# Reshaping a nanobody against the transcriptional regulator YwnA

The target is the HTH-type transcriptional regulator YwnA from Eubacteriales: MKINTQCSLAIHILISIAMFSDKVKVTSEIIANSTGTNPVIIRNIFGSLKKAGIIEVRRGYAGAELAMNPSEITIFDVYNAVDPTSLENLIGVHKNPSPECPVGCKIHDVLEEPYNAVREGVKDIMSKYTLADLMLKYES

The starting binder is a nanobody: EVQLVESGGGVVQPGGSLRLSCAASGFSSDLYVMYWYRQAAGIERELIASILAPDFISYVDSVKGRFTISRDNSENTMYLQMNSLRAEDTGLYYCAAERVSWRRPTPIYWGQGTLVTVSS

Modelled complex:
């Protein structure tokens, strides 16, 4: 299982863009500097969010804006944008079960339904929370 | 109520430096973006610099490299270090602040201004 701090960092970036981009530039360099995070990581997250259609990046001065309404951006959208294989890799069957083993030869089939249910459950829960919901916590 | 008081204006020769301060009060627990504006005679106020946090700063091109905005949240004070001053920098300099909100427009609060005169 991957350590999934990239999703939370992506959410941090999106909240920063949503709240501040009309007042100050929000660039990958600014985020990298302000968080002490590796600049390559931050640029990659910006690229993933742009590729997914969640942000637009302005030419010249590298500022970013949301491309979607915050109420339409779910945590699942962000999770999937930063790593499209994340859900599939969330839970997996051990590699190389012996085809000669009576248990090992069937274990992938045996676990398929319950493991898919776990993946769908995670997707469903993540889809219930939007960026707008999270941003409400910043209003007083 | 949000209150902003500027200081540090004065008369300086071209090429000189000044440091403006803006003391803020009334922010409570809310997050504010702070600004420096300037107004030359007969011209509308011009935004010249914005600051939310040490790494969240913007400048207009005409002051980039010459002016430095900074903010000390522990004392609720914003600064503008102005170097390499030119005659066209002459004007009334205003501190402004705006509460950060994504849901609705918020009012801009203004100081009374501090005069900067650049003349030989």
């Amino acid at each position: 299982m991957k350590i999934n701090t990239q999703c939370s960092l992506a959410i941090h970036i999106l909240i920063s863009i949503a709240m501040f981009s009309d007042k100050v530039k929000v660039t990958s360099e600014i985020i990298a500097n302000s968080t002490g995070t590796n600049p390559v990581i931050i640029r990659n997250i910006f690229g993933s969010l742009k590729k997914a259609g969640i942000i637009e990046v302005r030419r010249g001065y590298a500022g970013a804006e949301l491309a979607m309404n915050p109420s339409e951006i779910t945590i699942f959208d962000v999770y999937n944008a930063v790593d499209p294989t994340s859900l599939e890799n969330l839970i997996g069957v051990h590699k190389n079960p012996s085809p000669e083993c009576p248990v090992g030869c069937k274990i992938h089939d045996v676990l398929e339904e319950p493991y898919n249910a776990v993946r769908e459950g995670v997707k469903d829960i993540m889809s219930k929370y939007t960026l707008a919901d999270l941003m409400l916590k910043y209003e007083s | 109520e949000v209150q902003l008081v500027e200081s540090g204006g004065g008369v300086v020769q071209p090429g000189g430096s000044l440091r403006l301060s803006c003391a803020a009060s009334g922010f409570s627990s809310d997050l504010y973006v702070m600004y420096w504006y300037r107004q030359a005679a007969g011209i509308e106020r011009e935004l010249i610099a914005s600051i939310l946090a040490p790494d969240f700063i913007s400048y207009v091109d005409s002051v980039k490299g010459r002016f430095t905005i900074s903010r000390d949240n522990s004392e609720n004070t914003m600064y503008l270090q102005m170097n390499s001053l030119r005659a066209e920098d002459t004007g009334l300099y205003y501190c402004a602040a705006e509460r950060v909100s994504w849901r609705r427009p918020t009012p801009i609060y203004w100081g009374q201004g501090t005069l900067v005169t650049v003349s030989s």

The target's site combines hydrophobic helix residues, including Met19, Phe20, Ile30 and Ile31, with a loop bearing Lys23, Val24 and Lys25, and a C-terminal stretch from Ala132 to Ser140. Numbering runs sequentially along each chain and follows no antibody scheme.

All structures here are computed, and every verdict on binding is a prediction from a modelled interface, with nothing measured. Each step alters the parent sequence, meaning the best design so far.

## 1. Y35E and W102F

The binder's Tyr35, in CDR1, grazes target Lys23. Its Trp102, in CDR3, lies against target Ala132, Met135, Leu136 and Glu139, hydrogen bonding to Glu139 and the Met135 backbone. Is Y35E with W102F harmful or helpful to the complex?

Result: Harmful, by prediction. No reliable binding arrangement emerges, and either change could be responsible.

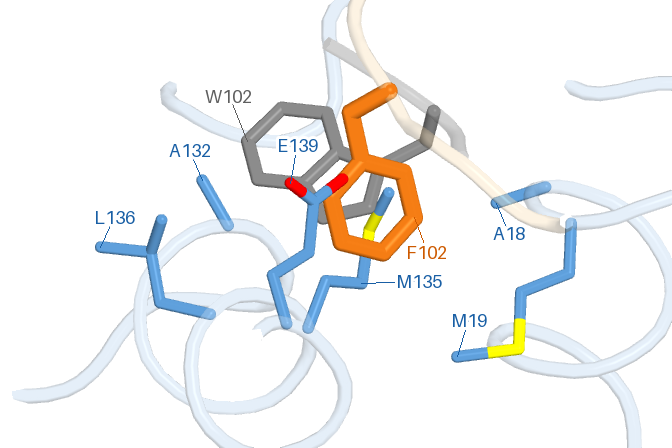
W102F is shown with the old side chain gray, the new one orange and target residues, including Met135 and Leu136, blue. These views use one predicted model apiece and draw its polar contacts as dashes; some don't hold up in repeat predictions, and the text doesn't count them.

## 2. D30N and W102F

The same CDR3 change now accompanies one at CDR1 Asp30, which hydrogen bonds to target Ser140. In which direction do D30N and W102F push binding?

Result: Predicted binding goes down, and the nanobody's placement is uncertain. Suspicion falls on the recurring W102F, since phenylalanine lacks tryptophan's breadth and ring NH, though it is not tested alone.

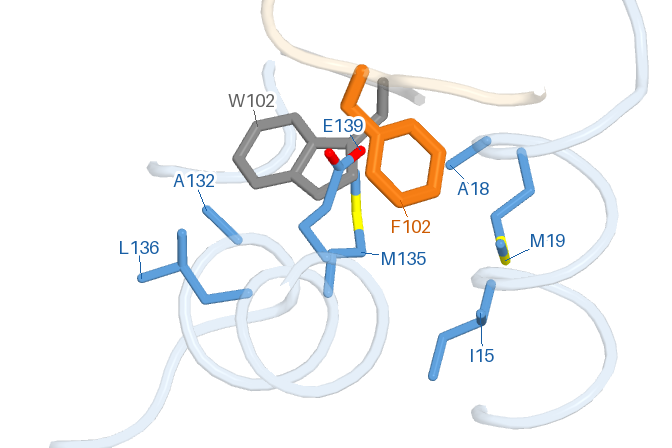
W102F appears with target Met19, Ala132, Met135, Leu136 and Glu139.

## 3. R103M

Arg103 in CDR3 rests on target Leu136. True or false: R103M would cost the nanobody some binding.

Result: False; predicted binding is retained. Met103 touches target Leu136 and Glu139, suggesting that a long side chain serves here without a charge. The parent sequence stays.

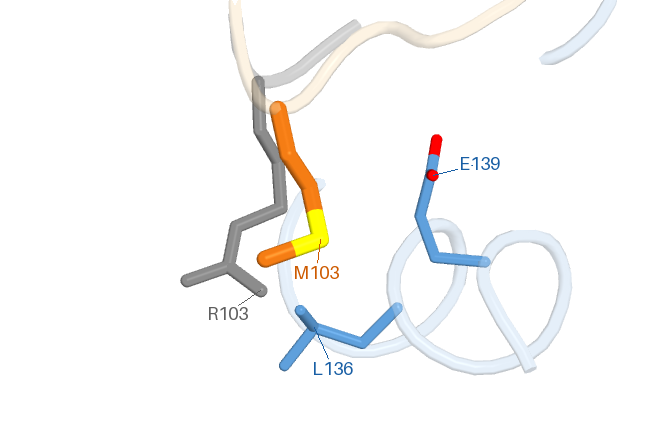
R103M is drawn beside target Leu136 and Glu139.

## 4. Y35A and W102V

Return to binder Tyr35, at the edge of target Lys23, and binder Trp102, on the target's C-terminal helix. What do Y35A and W102V do to affinity?

Result: Predicted affinity decreases, with no dependable pose. Valine probably cannot cover the surface that tryptophan spans, although losing the tyrosine may contribute.

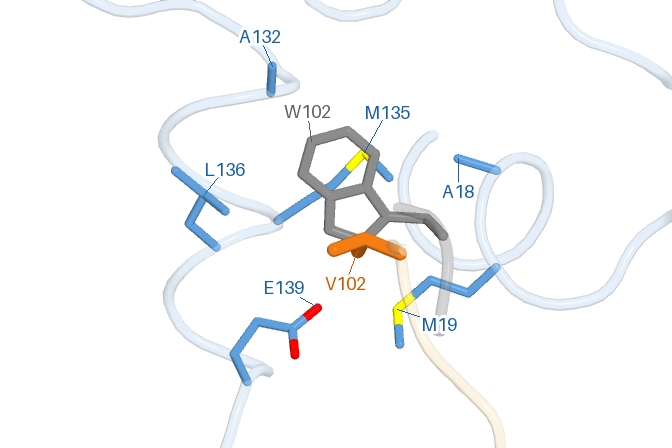
W102V is shown among target Ala132, Met135, Leu136 and Glu139.

## 5. D55R, F56L and R99F

In CDR2, Asp55 meets target Asn33 and Ser34, while Phe56 nestles among target Ser16, Phe20, Ile30, Ile31 and Ser34. In CDR3, Arg99 forms a salt bridge with target Glu139. Do D55R, F56L and R99F help or harm the complex?

Result: They harm the modelled complex, leaving its geometry unresolved. Losing the aromatic ring or the salt bridge could explain this, as could the charge reversal.

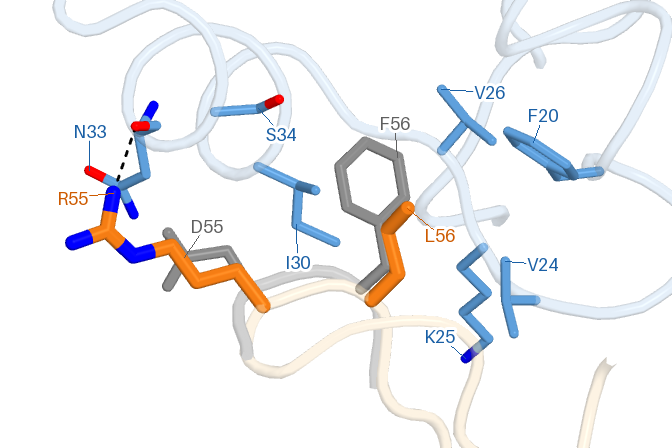
F56L and D55R appear with target Phe20, Ile30, Asn33 and Ser34.

## 6. L52I

Leu52 in CDR2 leans on target Phe20. Which way does L52I move binding?

Result: Upward, in the prediction. Ile52 keeps target Phe20 and adds Val24, which binder Ser58 now touches too. Branching nearer the backbone seems to fit this hydrophobic patch better. L52I enters the parent sequence.

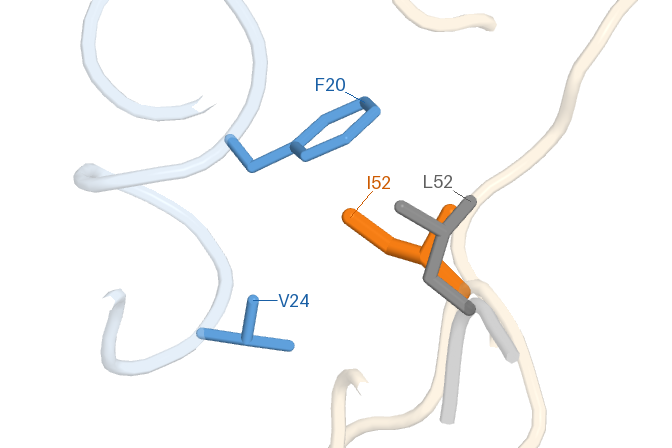
L52I is shown beside target Phe20 and Val24.

## 7. F56M

Binder Phe56 now contacts target Ser16, Phe20, Val24, Ile30 and Ile31. True or false: F56M would give up some binding.

Result: True, predicted binding is lost, and no convincing pose remains. Methionine is also hydrophobic, so this single change suggests that the pocket favors the shape of a broad, rigid ring.

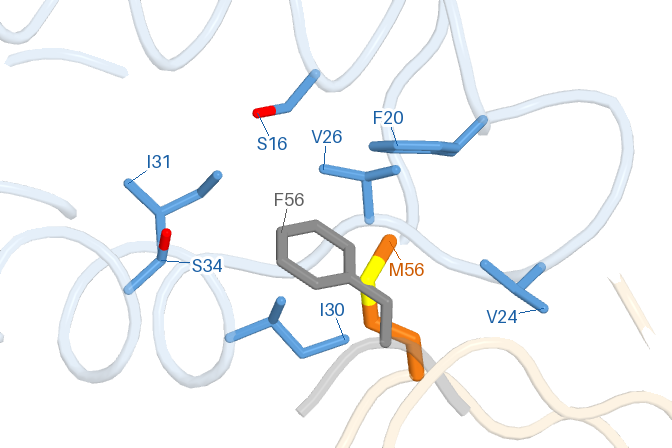
F56M is drawn among target Ser16, Phe20, Val24, Ile30 and Ile31.

## 8. V33A and I52E

Val33 in CDR1 sits against target Lys23, and binder Ile52 against target Phe20 and Val24. How do V33A and I52E affect affinity?

Result: Predicted affinity decreases sharply, without a trustworthy placement. A carboxylate facing hydrophobic side chains is probably costly, and trimming the valine may add to the loss.

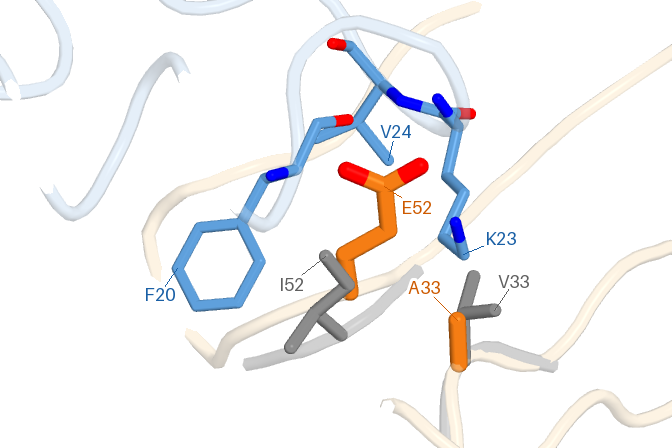
I52E and V33A are laid onto the earlier design's pose, near target Phe20, Lys23 and Val24.

## 9. S58E and S101R

Ser58 in CDR2 touches target Val24, and Ser101 in CDR3 hydrogen bonds to target Glu139. Are S58E and S101R harmful or helpful?

Result: Neither; the prediction is roughly neutral. Glu58 adds packing and a backbone hydrogen bond with target Lys25, while Arg101 rests on target Glu139. Losses elsewhere, including binder Ser50's hydrogen bond to target Lys23, may offset the gains. Neither change is kept.

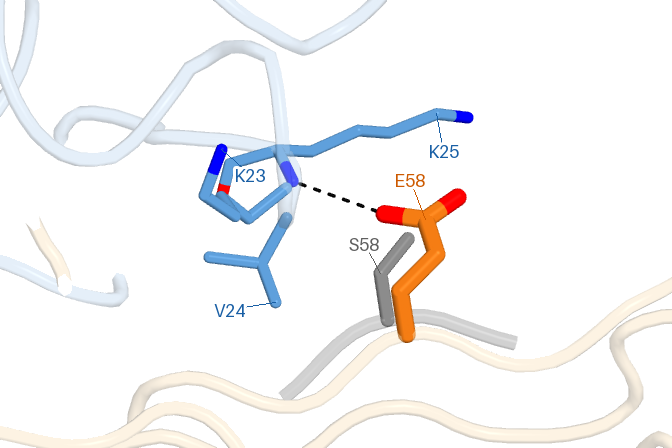
S58E appears beside target Lys23, Val24 and Lys25.

## 10. A53G and S58D

Ala53 in CDR2 has no lasting contact with the target, while binder Ser58 meets target Val24. In which direction do A53G and S58D push binding?

Result: Predicted binding rises. Asp58 reaches both Val24 and Lys25 of the target. An acid plausibly suits this lysine-bearing loop, and glycine may let CDR2 relax, but their shares cannot be separated. Both join the parent sequence.

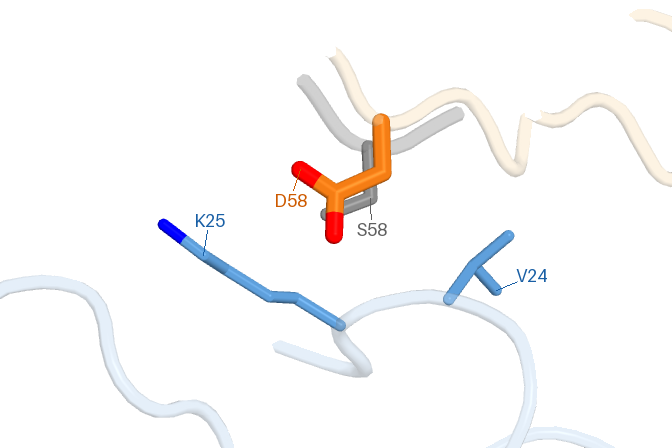
S58D is shown with target Val24 and Lys25.

## 11. I52L and G53A

Binder Ile52 spans target Phe20 and Val24, while neighboring Gly53 makes no consistent contact. True or false: restoring the original residues through I52L and G53A would cost binding.

Result: True, and the predicted loss is large. Leu52 touches only target Phe20. Binder Phe56 loses target Ser16 and Val26, and binder Asp30 loses its hydrogen bond to target Ser140, suggesting a shift that spreads across the interface.

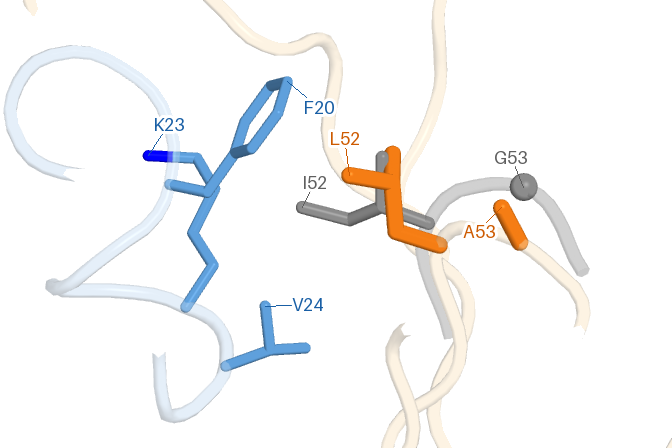
I52L and G53A are drawn with target Phe20, Lys23 and Val24.

## 12. Y35R, I52L and F56H

The binder's Tyr35 skims target Lys23, its Ile52 covers target Phe20 and Val24, and its Phe56 occupies the pocket, now including target Val26. What effect do Y35R, I52L and F56H have on affinity?

Result: Computed affinity falls steeply, and the pose is uncertain. Histidine may be too small and polar for the pocket, and arginine may repel the lysine, but I52L could also account for the drop.

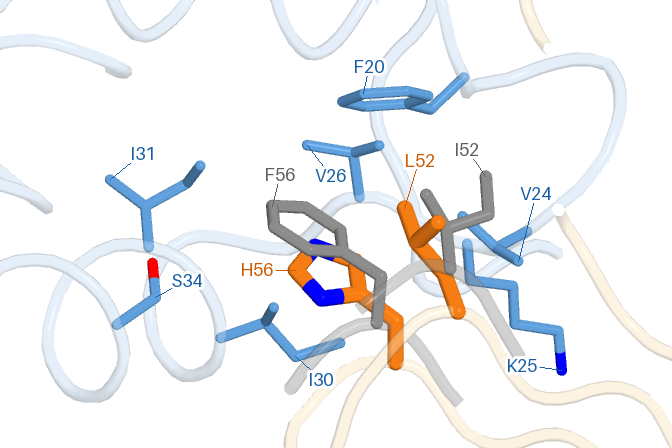
F56H and I52L appear among target Phe20, Val24, Val26, Ile30 and Ile31.

## 13. I52L

Now binder Ile52, against target Phe20 and Val24, changes alone, with Gly53 left in place. Is I52L harmful or helpful?

Result: Very harmful, as modelled, with no settled pose. The two residues are isomers, so shape is the likely cause. Leucine does allow a pose in the starting design and step 11, so its fit may depend on its neighbors.

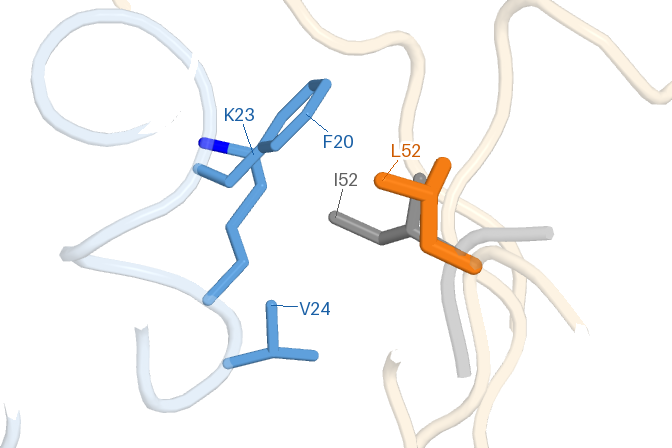
I52L is shown near target Phe20, Lys23 and Val24.

## 14. L31T and F56L

Leu31 in CDR1 presses on target Phe20, which also lines the pocket holding binder Phe56. Where do L31T and F56L send binding?

Result: Far downward, by prediction, leaving no credible placement. Both changes reduce the hydrophobic surface offered to target Phe20, a plausible cause that cannot be assigned to either alone.

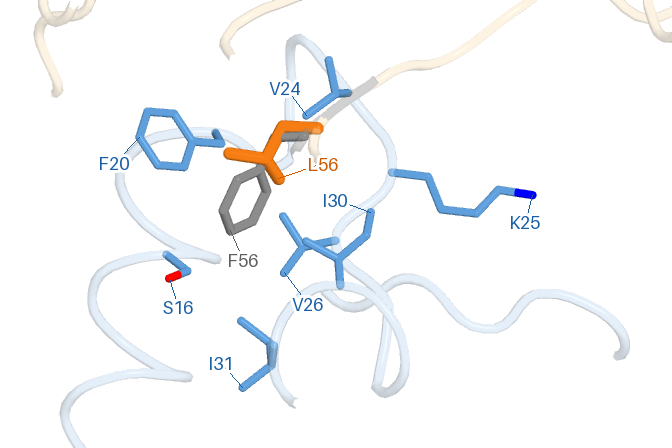
F56L is drawn with target Ser16, Phe20, Val24, Val26, Ile30 and Ile31.

## 15. S101R and R103P

Binder Ser101 hydrogen bonds to target Glu139, and binder Arg103 lies along target Leu136. True or false: S101R and R103P would weaken binding.

Result: False; modelled binding holds about level. Arg101 forms a salt bridge with target Glu139, perhaps compensating as Pro103 only brushes the helix and binder Trp102 loses its packing against that glutamate. The parent sequence is unchanged.

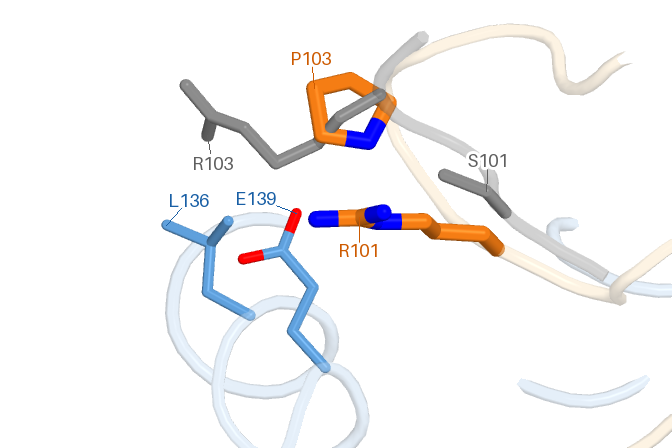
R103P and S101R appear beside target Leu136 and Glu139.

## 16. D30N, P54E and D55Y

Binder Asp30 hydrogen bonds to target Ser140. In CDR2, Pro54 has no stable partner, and Asp55 touches target Ser34. How does affinity respond to D30N, P54E and D55Y?

Result: Predicted affinity increases. Tyr55 covers target Asn33 and Ser34, and binder Leu31 gains target Met19 and Tyr138, while Asn30 and Glu54 make no persistent contact. Broader packing may outweigh the lost hydrogen bond, though no single change can claim the credit. All three are kept.

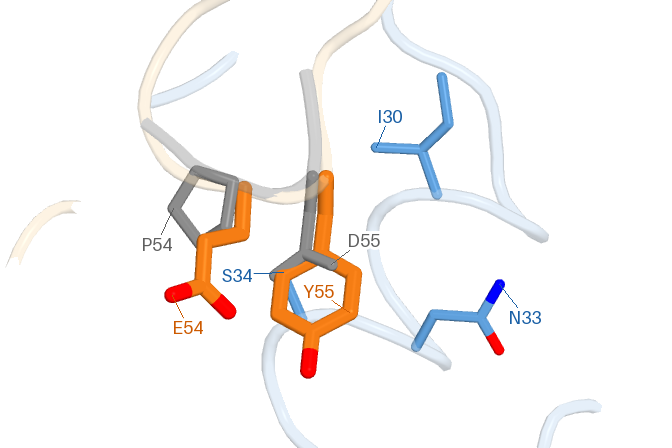
D55Y and P54E are shown with target Ile30, Asn33 and Ser34.

## 17. F56A, S101G and R103Y

The binder's Phe56 fills the pocket around target Phe20, its Ser101 hydrogen bonds to target Glu139, and its Arg103 contacts target Leu136 and Glu139. Do F56A, S101G and R103Y harm or help the complex?

Result: They are predicted to harm it greatly, and no clear pose is found. An emptied pocket is the likeliest reason, given step 7, although the CDR3 changes may contribute.

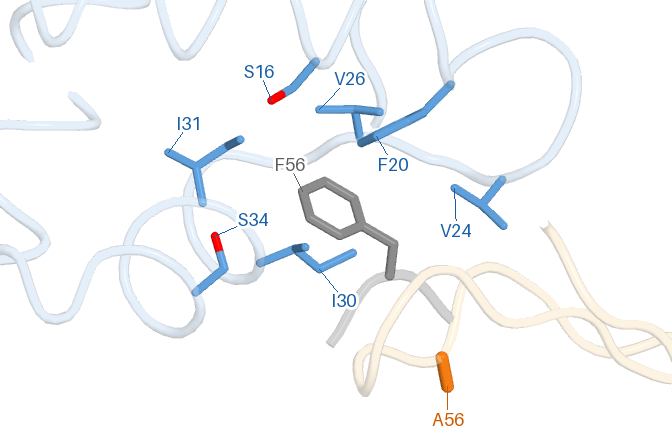
F56A is laid onto the earlier design's pose, among target Phe20, Val24, Val26, Ile30 and Ile31.

## What does YwnA want from a binder?

The best design comes from step 16 and carries D30N, L52I, A53G, P54E, D55Y and S58D: EVQLVESGGGVVQPGGSLRLSCAASGFSSNLYVMYWYRQAAGIERELIASIIGEYFIDYVDSVKGRFTISRDNSENTMYLQMNSLRAEDTGLYYCAAERVSWRRPTPIYWGQGTLVTVSS

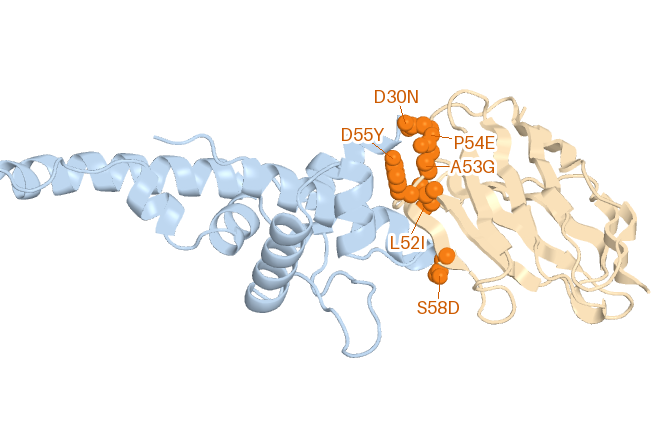
The whole final complex shows the target pale blue, the binder pale orange and side chains that differ from the start as orange spheres.

This design is predicted to bind far better than the starting one, with moderate confidence in its modelled interface.

The predictions favor a closely fitted hydrophobic core around target Phe20 and Val24. Single changes support a β-branched isoleucine at binder position 52 and phenylalanine at 56, while the binder's Leu31 and Val100 extend the packing to target Met19. On the target's C-terminal helix they favor keeping binder Trp102, although its replacements always come with another change.

Around this core, the favored binder pairs Glu98 with target Lys23, sets Asp58 beside target Lys25 and lays Tyr55 over target Asn33 and Ser34. Support for Asp58, Tyr55 and the nearby Gly53 comes from combined changes only. Binder positions 101 and 103 appear more forgiving.

The predictions argue against leucine at binder position 52 and methionine at 56. With less certainty about individual causes, they also discourage a charge at 52, replacing Tyr35, and smaller side chains at 31, 56 or 102.